# Mutating a minibinder against a bacterial AIG2-like protein

The target was a bacterial gamma-glutamylcyclotransferase AIG2-like domain-containing protein.

Target sequence: MKQYYLAYGSNLNLRQMEWRCPTAKAVGTAVIKDYELLFKGSKTGAYLTIEPKVGAEVPVAVWSVEPADEQRLDVYEGYPAFYYKAELDLPVRYFSGKTVARTAFVYIMHEERPLGLPSGSYVRTCLEGYRNFGFDESILLTALDNSRRVANESG

Starting binder sequence: RDARAEFMRILRELMERFRDNRRFQRHLRSILDNGDDDEDSPDYGHQLQDLPDASSPENREMLQRLLNAFVRYRIARRRELQ

Modelled complex:
């Protein structure tokens, strides 16, 4: 009935998740290994995604979500047209102190989307989310720098 | 059901309430103009997250109402397009 959802972007922001998914609860954190964080997008904006990269890691919040929360997330993420879903098995560090292996789902943007530069407001929302969970903010800033560099080179 | 009508009503209410905020007005108008086709604006939900900071309780409530109406509208629309 309940499922576990991995957030690596704006849904790290506790204030935003309260609005989007009122019955969702943050239960802990995890690390997605061998993925890198990227800003990619569409004609109207750029948003975070993850793609395979050996040696990289992406920190995530783990949310316990109800079926209605997932329906809301699907709408906000533009599933399946903008993001698709994948399932991962990974160790979850619960706030209670336990680490337990869980199956969780994560949204991943379709890889053909181009790199892009996000709005300042979106970056601020994500950065506040990083602060909410105590994540290393340099991971987010590196993703921004990488997108800037790659976007300029692919021009 | 009139989920689209309710979404449009709440969206217009927000446009009126924030009529002096030109960036917010442009954002909402873009939502109005692009809202019916997932293929044309698949990031529509993400665009809603760029709305002005909801620092007051009233603004948070209004944005929550918009988000709820958006969800109902898009779920209903998805069922119609099956």
């Amino acid at each position: 009935m309940k499922q576990y959802y991995l957030a690596y972007g704006s849904n790290l922001n506790l204030r935003q998740m309260e609005w989007r998914c009122p019955t969702a609860k943050a239960v802990g954190t995890a690390v997605i290994k061998d993925y890198e964080l990227l800003f990619k997008g569409s004609k109207t904006g750029a948003y975070l995604t993850i793609e395979p990269k050996v040696g990289a890691e992406v920190p995530v919040a783990v949310w316990s979500v109800e079926p209605a929360d997932e329906q809301r997330l699907d709408v906000y993420e533009g599933y399946p047209a903008f993001y698709y879903k994948a399932e991962l098995d990974l160790p979850v560090r619960y706030f209670s102190g336990k680490t337990v292996a869980r199956t969780a789902f994560v949204y991943i943007m379709h890889e053909e989307r181009p790199l892009g530069l996000p709005s300042g407001s979106y970056v601020r929302t994500c950065l506040e989310g990083y602060r909410n969970f105590g994540f290393d903010e340099s991971i987010l800033l590196t993703a921004l720098d990488n997108s800037r560099r790659v976007a300029n080179e692919s021009g | 059901r009139d989920a689209r009508a309710e979404f449009m009503r709440i969206l217009r209410e927000l446009m009126e309430r924030f009529r002096d905020n030109r960036r917010f007005q442009r954002h909402l108008r873009s939502i109005l103009d692009n809202g019916d086709d997932d293929e044309d604006s698949p990031d529509y939900g993400h665009q809603l997250q760029d709305l002005p900071d909801a620092s007051s309780p009233e603004n948070r409530e209004m944005l929550q109402r918009l988000l709820n109406a958006f969800v109902r509208y898009r779920i209903a629309r998805r069922r119609e397009l099956q």

All structures and binding outcomes here were computed predictions, not experimental measurements.

## R23E, D50T, R60Q and F70V

Together, R23E, D50T, R60Q and F70V were predicted to impair binding relative to the starting design. They changed charges on binder helices 2, 3 and 4 and removed an aromatic ring. Neither binder could be placed reliably on the target, so contacts offered no explanation. The start remained the reference, meaning the best design so far.

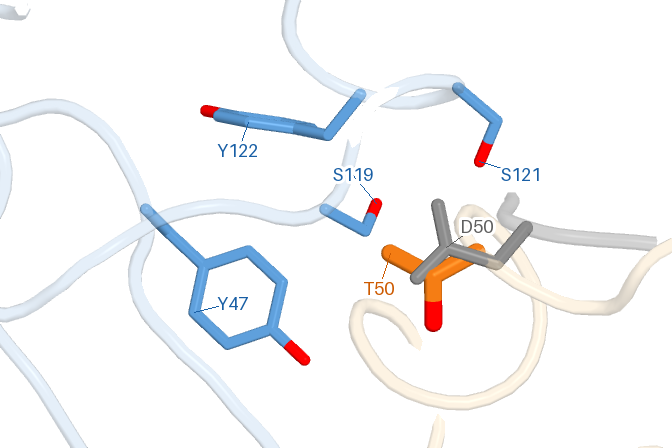
D50T near target Y47, S119, S121 and Y122, with the old side chain gray, the new one orange and target residues blue. Throughout, dashed lines are the polar contacts of just the one model drawn; the text follows the consensus of the predictions, so the two can differ.

## D38F, P42M and D50E

Combining D38F, P42M and D50E left predicted binding about the same. Large hydrophobic residues in the binder's loop and a longer acid on helix 3 still gave no dependable binding mode, and the reference was kept.

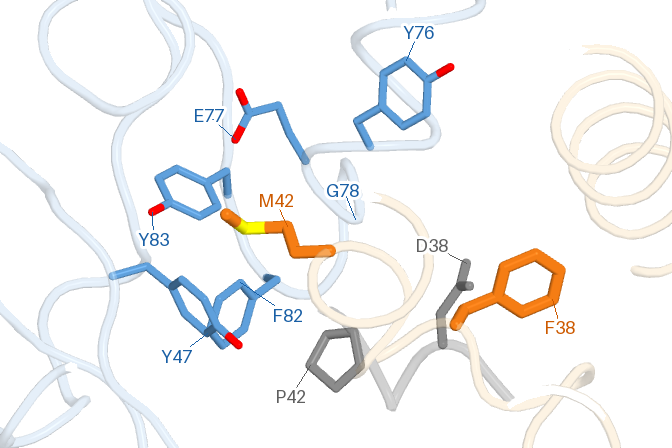
P42M and D38F, with the old binder overlaid on the new pose, near target Y47, Y76, F82 and Y83.

## H46K, A54Q, Q64K and N68F

The mutant carrying H46K, A54Q, Q64K and N68F was predicted to stabilize the complex and became the reference. An interface could now be read. On binder helix 3, K46 lay against target Y47, F82 and Y83, formed a salt bridge with E77, and shared a backbone hydrogen bond with Y76. Lysine suits such a site because its hydrocarbon stem can lie along rings while its charged tip reaches an acid.

On helix 4, binder K64 rested on target W19, while binder Q54 and F68 made no persistent contact. K46 looked the likeliest contributor, but its effect was not isolated.

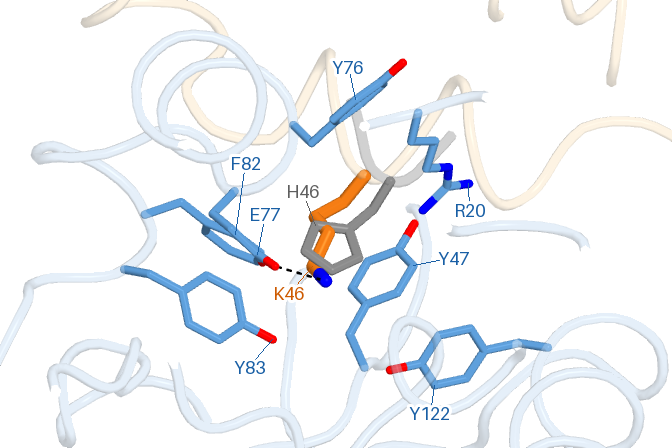
H46K among target Y47, Y76, E77, F82 and Y83.

## R23N, K46R and R78Y

R23N, K46R and R78Y together were predicted to destabilize the complex severely and were discarded. In the reference, binder R23 and R78 hydrogen-bonded to the backbones of target T44 and Y79, respectively, and K46 occupied its aromatic site. The mutant no longer had a reliable placement, so the damage could not be traced to one mutation.

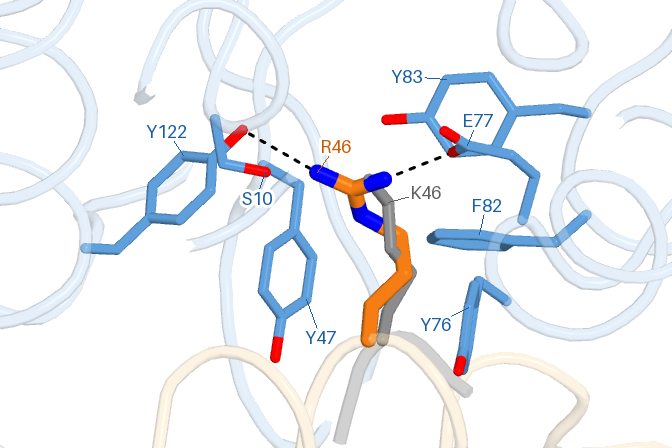
K46R beside target Y47, Y76, E77, F82 and Y83.

## F18Q, Q49A and L67Y

With F18Q, Q49A and L67Y, binding was predicted to improve greatly, and all three were carried forward. On helix 3, binder Q49 had hydrogen-bonded to target R20 and the Y76 backbone, whereas A49 simply sat against Y76. On helix 4, binder L67 had touched target W19 and Y76, while Y67 lay against W19 and R20. Binder D43 also gained a hydrogen bond to target Y47.

Possibly the smaller residue at 49 made room for the tyrosine to meet the arginine's flat charged group. Position 18 on helix 1 had no lasting target contact, though an indirect effect remained possible.

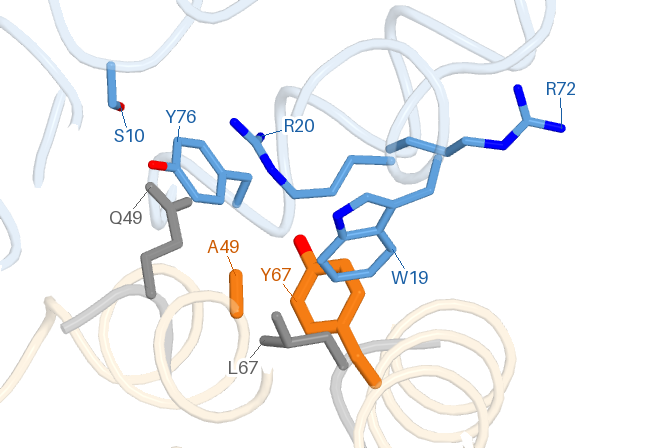
Q49A and L67Y with target W19, R20 and Y76.

## D38W and R78L

The D38W and R78L pair made no appreciable difference to predicted stability and was not adopted. Binder D38 had only grazed target A81, and the tryptophan found no regular partner. L78 gave up the arginine's hydrogen bond to the target Y79 backbone, suggesting that this bond contributed little.

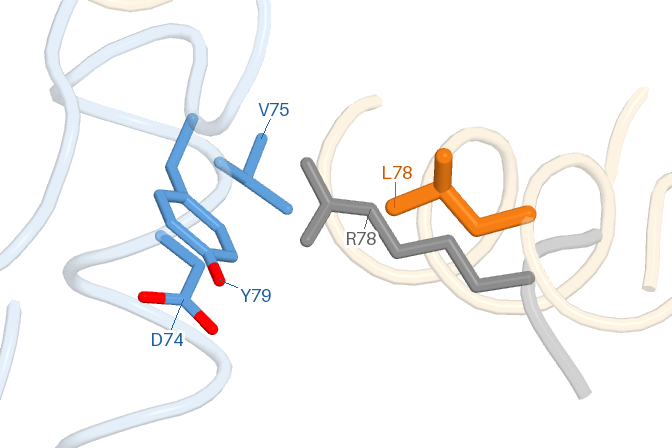
R78L near target D74, V75 and Y79.

## D43T and Q47I

Introducing D43T and Q47I was predicted to impair binding sharply, so the reference stood. In the binder's loop, D43 had hydrogen-bonded to target T44 and Y47. Threonine kept the T44 bond and contact with F82 but lost Y47 altogether. Binder I47 settled against target T44, which glutamine had only brushed.

Farther away, binder P52 left target W19 and binder D53 lost its salt bridge to target R15. Helix 3 may have shifted, and new contacts from binder D50 evidently did not compensate.

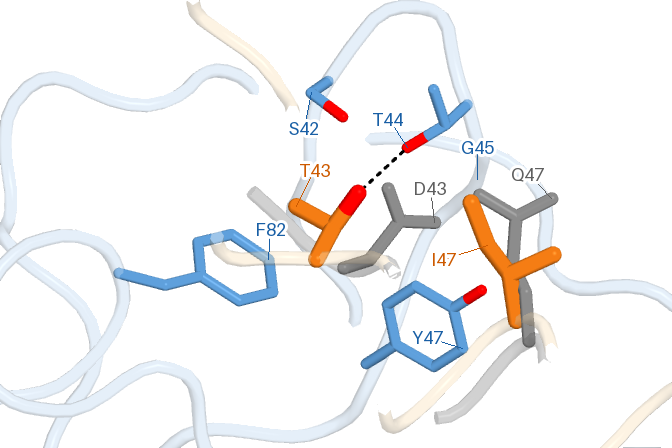
D43T and Q47I beside target T44, Y47 and F82.

## D40Y

On its own, D40Y was predicted to improve binding, giving a new reference. The loop aspartate had hardly reached target K43, whereas tyrosine packed against it. An aromatic face along the lysine's hydrocarbon stem apparently served better than a loosely placed opposite charge, even though binder P42 lost contact with target R113.

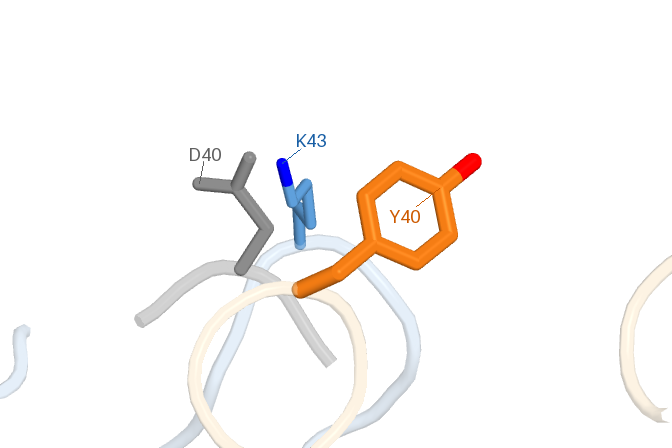
D40Y next to target K43.

## E39Q, Y67W and F70D

The combination of E39Q, Y67W and F70D was predicted to destabilize the complex greatly and was dropped. Binder W67 retained target W19 and R20 and added Y76, while Q39 lost only a glancing contact with target A81. F70D seemed the likeliest cause, since it replaced a ring resting on the nonpolar target V75 with a charge that found no steady partner.

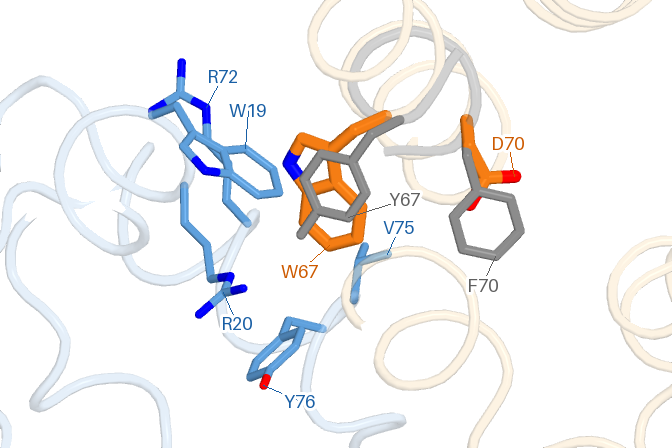
Y67W and F70D with target W19, R20, V75 and Y76.

## D43N, D53S, F70Y and R78I

For D43N, D53S, F70Y and R78I, the prediction was strongly impaired binding, and none was kept. Binder N43 still touched target Y47 but no longer hydrogen-bonded to it. On helix 3, S53 exchanged a salt bridge with target R15 and a hydrogen bond with Q16 for a bond to S121.

Binder Y70 preserved the packing on target V75, and I78 lost a backbone bond that had already seemed dispensable. Suspicion therefore fell mainly on the two missing carboxylates.

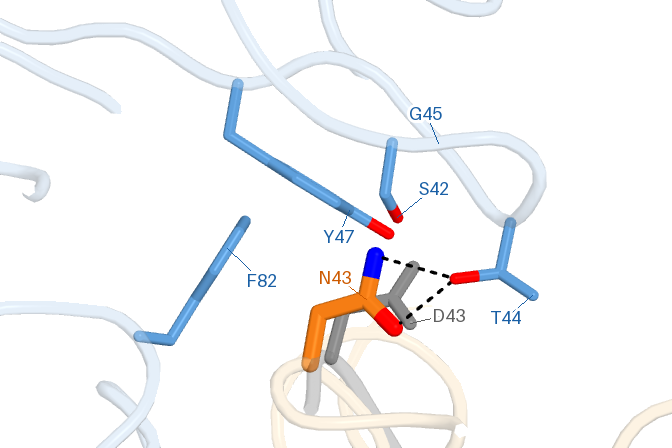
D43N near target T44, Y47 and F82.

## K46R, D50Q and R74K

K46R, D50Q and R74K were jointly predicted to destabilize the complex by a wide margin, leaving the reference unchanged. Binder R46 kept the salt bridge to target E77 and hydrogen-bonded to Y83, but lost F82. Binder Q50 gave up the aspartate's bond to target S121, while K74 still touched target V75.

Binder D43 also came away from target Y47. The bulkier arginine may have disturbed the adjoining loop, although both mutants containing K46R carried other changes.

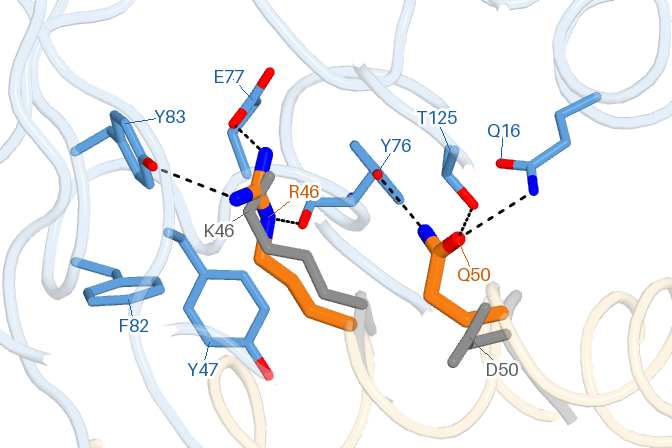
K46R and D50Q among target Q16, Y47, E77, F82 and Y83.

## Y40A and R79Q

Pairing Y40A with R79Q was predicted to impair binding severely, and the mutant was set aside. Alanine could not maintain the packing on target K43, and neighboring binder S41 lost its hydrogen bond to target T44. Binder position 79 only skimmed target Q71 before and after, which pointed to the missing ring as the cause.

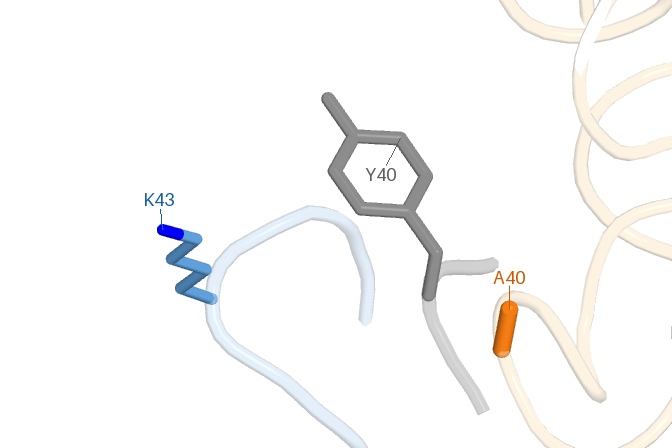
Y40A beside target K43.

## P52E

P52E alone was predicted to destabilize the complex markedly and was not retained. The glutamate on helix 3 still touched target W19, but a carboxylate is probably a poor match for that ring's face. Nearby, binder D53 traded its hydrogen bond with target Q16 for one with S121, and binder Y67 lost target R20.

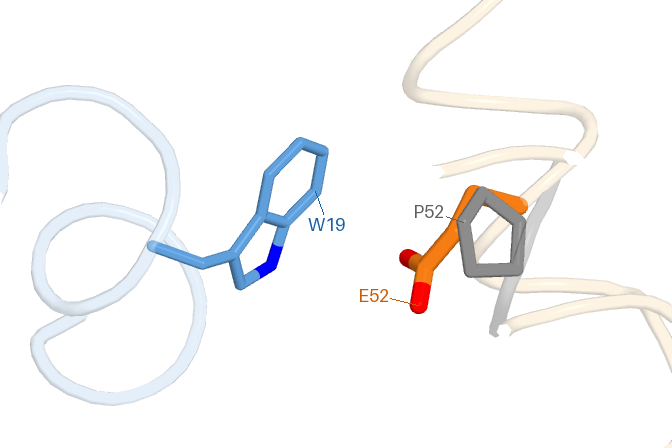
P52E against target W19.

## Y40S

The single mutation Y40S was predicted to impair binding greatly, so tyrosine stayed. Serine lost the contact with target K43, and the hydrogen bonds from binder S41 and D43 to target T44 and Y47 disappeared too. Alongside the aspartate and alanine results, this suggested that the large ring mattered and that a hydroxyl on a short side chain could not replace it.

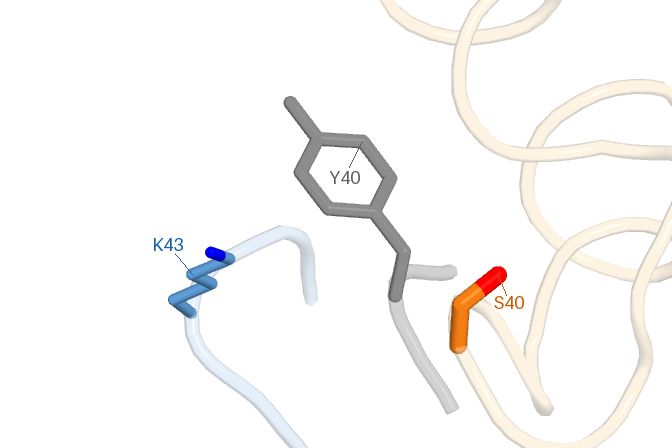
Y40S next to target K43.

## D33G and P52V

Together, D33G and P52V were predicted to stabilize the complex, and this mutant became the reference. Like proline and glutamate, binder V52 touched target W19, but it offered an uncharged surface without proline's backbone restrictions. Loop position 33 had no persistent target contact either way.

The contacts did not clearly explain the gain or assign it to either mutation. The bond from binder S41 to target T44 vanished here too, so it was apparently not essential.

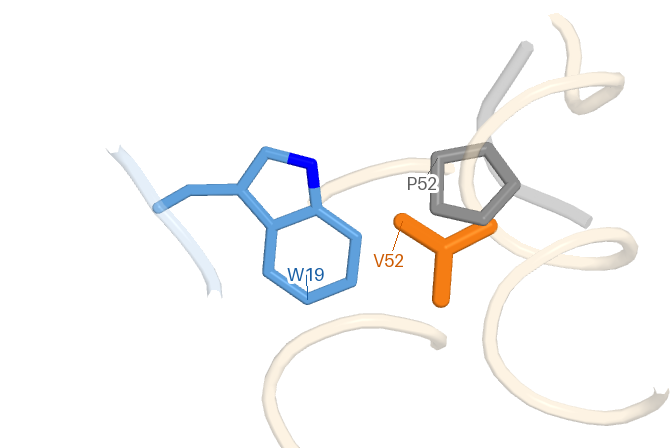
P52V against target W19.

## D53L, F70G and R78L

With D53L, F70G and R78L, binding was predicted to be heavily impaired, and the reference held. Binder L53 could form neither the salt bridge to target R15 nor the hydrogen bond to Q16. G70 had no side chain to cover target V75 and may also have loosened helix 4. R78L had been tolerated earlier, making the other two mutations the more plausible causes.

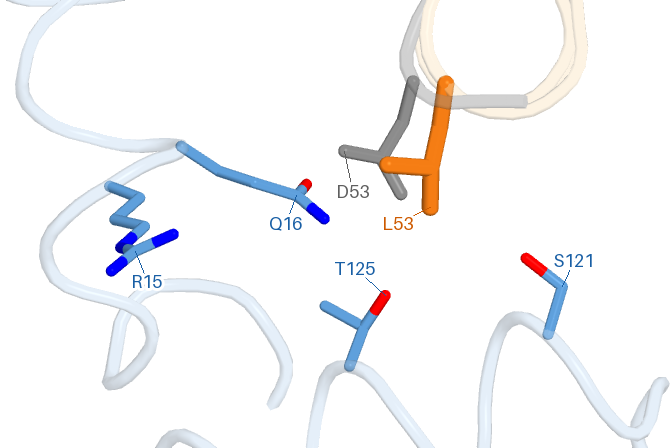
D53L near target R15, Q16, S121 and T125.

## Y44I, D50L, Y67L and R78H

The mutant with Y44I, D50L, Y67L and R78H was predicted to destabilize the complex greatly and was rejected. Binder I44 lost the tyrosine's contact with target V75, and L50 swapped a hydrogen bond to target S121 for packing on Y122. Binder L67 kept target W19 but touched Y76 instead of R20, and H78 lost the bond to target Y79. With binder D43 also losing its bond to target Y47, no single cause stood out.

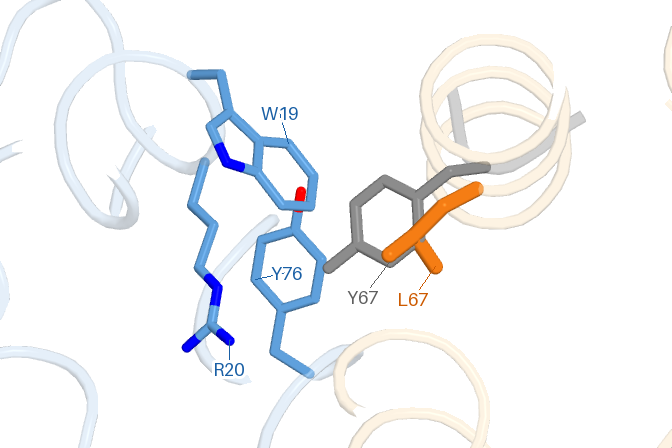
Y67L with target W19, R20 and Y76.

## The resulting design and what the target favored

The best design was the reference established by D33G and P52V, which also carried F18Q, D40Y, H46K, Q49A, A54Q, Q64K, L67Y and N68F. It was predicted to bind far better than the start, with a confidently modelled interface.

Final binder sequence: RDARAEFMRILRELMERQRDNRRFQRHLRSILGNGDDDEYSPDYGKQLADLVDQSSPENREMLKRLYFAFVRYRIARRRELQ

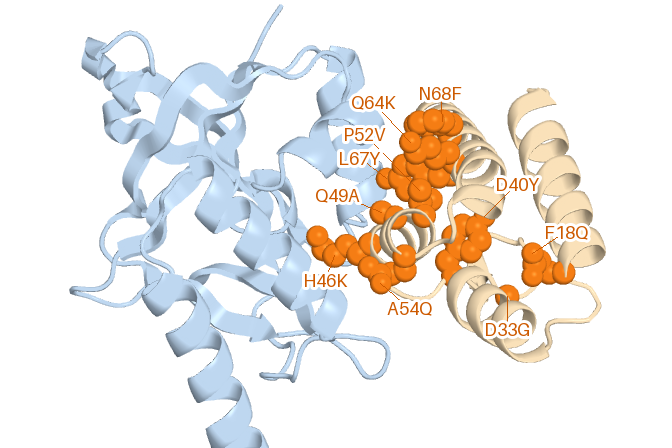
The final complex, with the target pale blue, the binder pale orange and side chains that differ from the start as orange spheres.

The predictions favored a few well-placed charges on the binder: lysine at 46 to reach target E77 among aromatic rings, aspartate at 43 to bond with target T44 and Y47, and aspartate at 53 to pair with target R15 and Q16. Binder D50 added a hydrogen bond to target S121.

Around these, they favored aromatic and nonpolar packing: binder Y67 against target W19 and R20, a small alanine at 49 against target Y76, valine at 52 on target W19, and binder Y44 and F70 over target V75. Tyrosine was also preferred at 40, although its packing on target K43 was not among the final model's steady contacts.

The clearest things to avoid, judging from predictions for single mutations, were glutamate at 52 and a short side chain at 40. Combined mutations also argued, less directly, against arginine at 46, removing the carboxylates at 43 or 53, and stripping the ring from 70.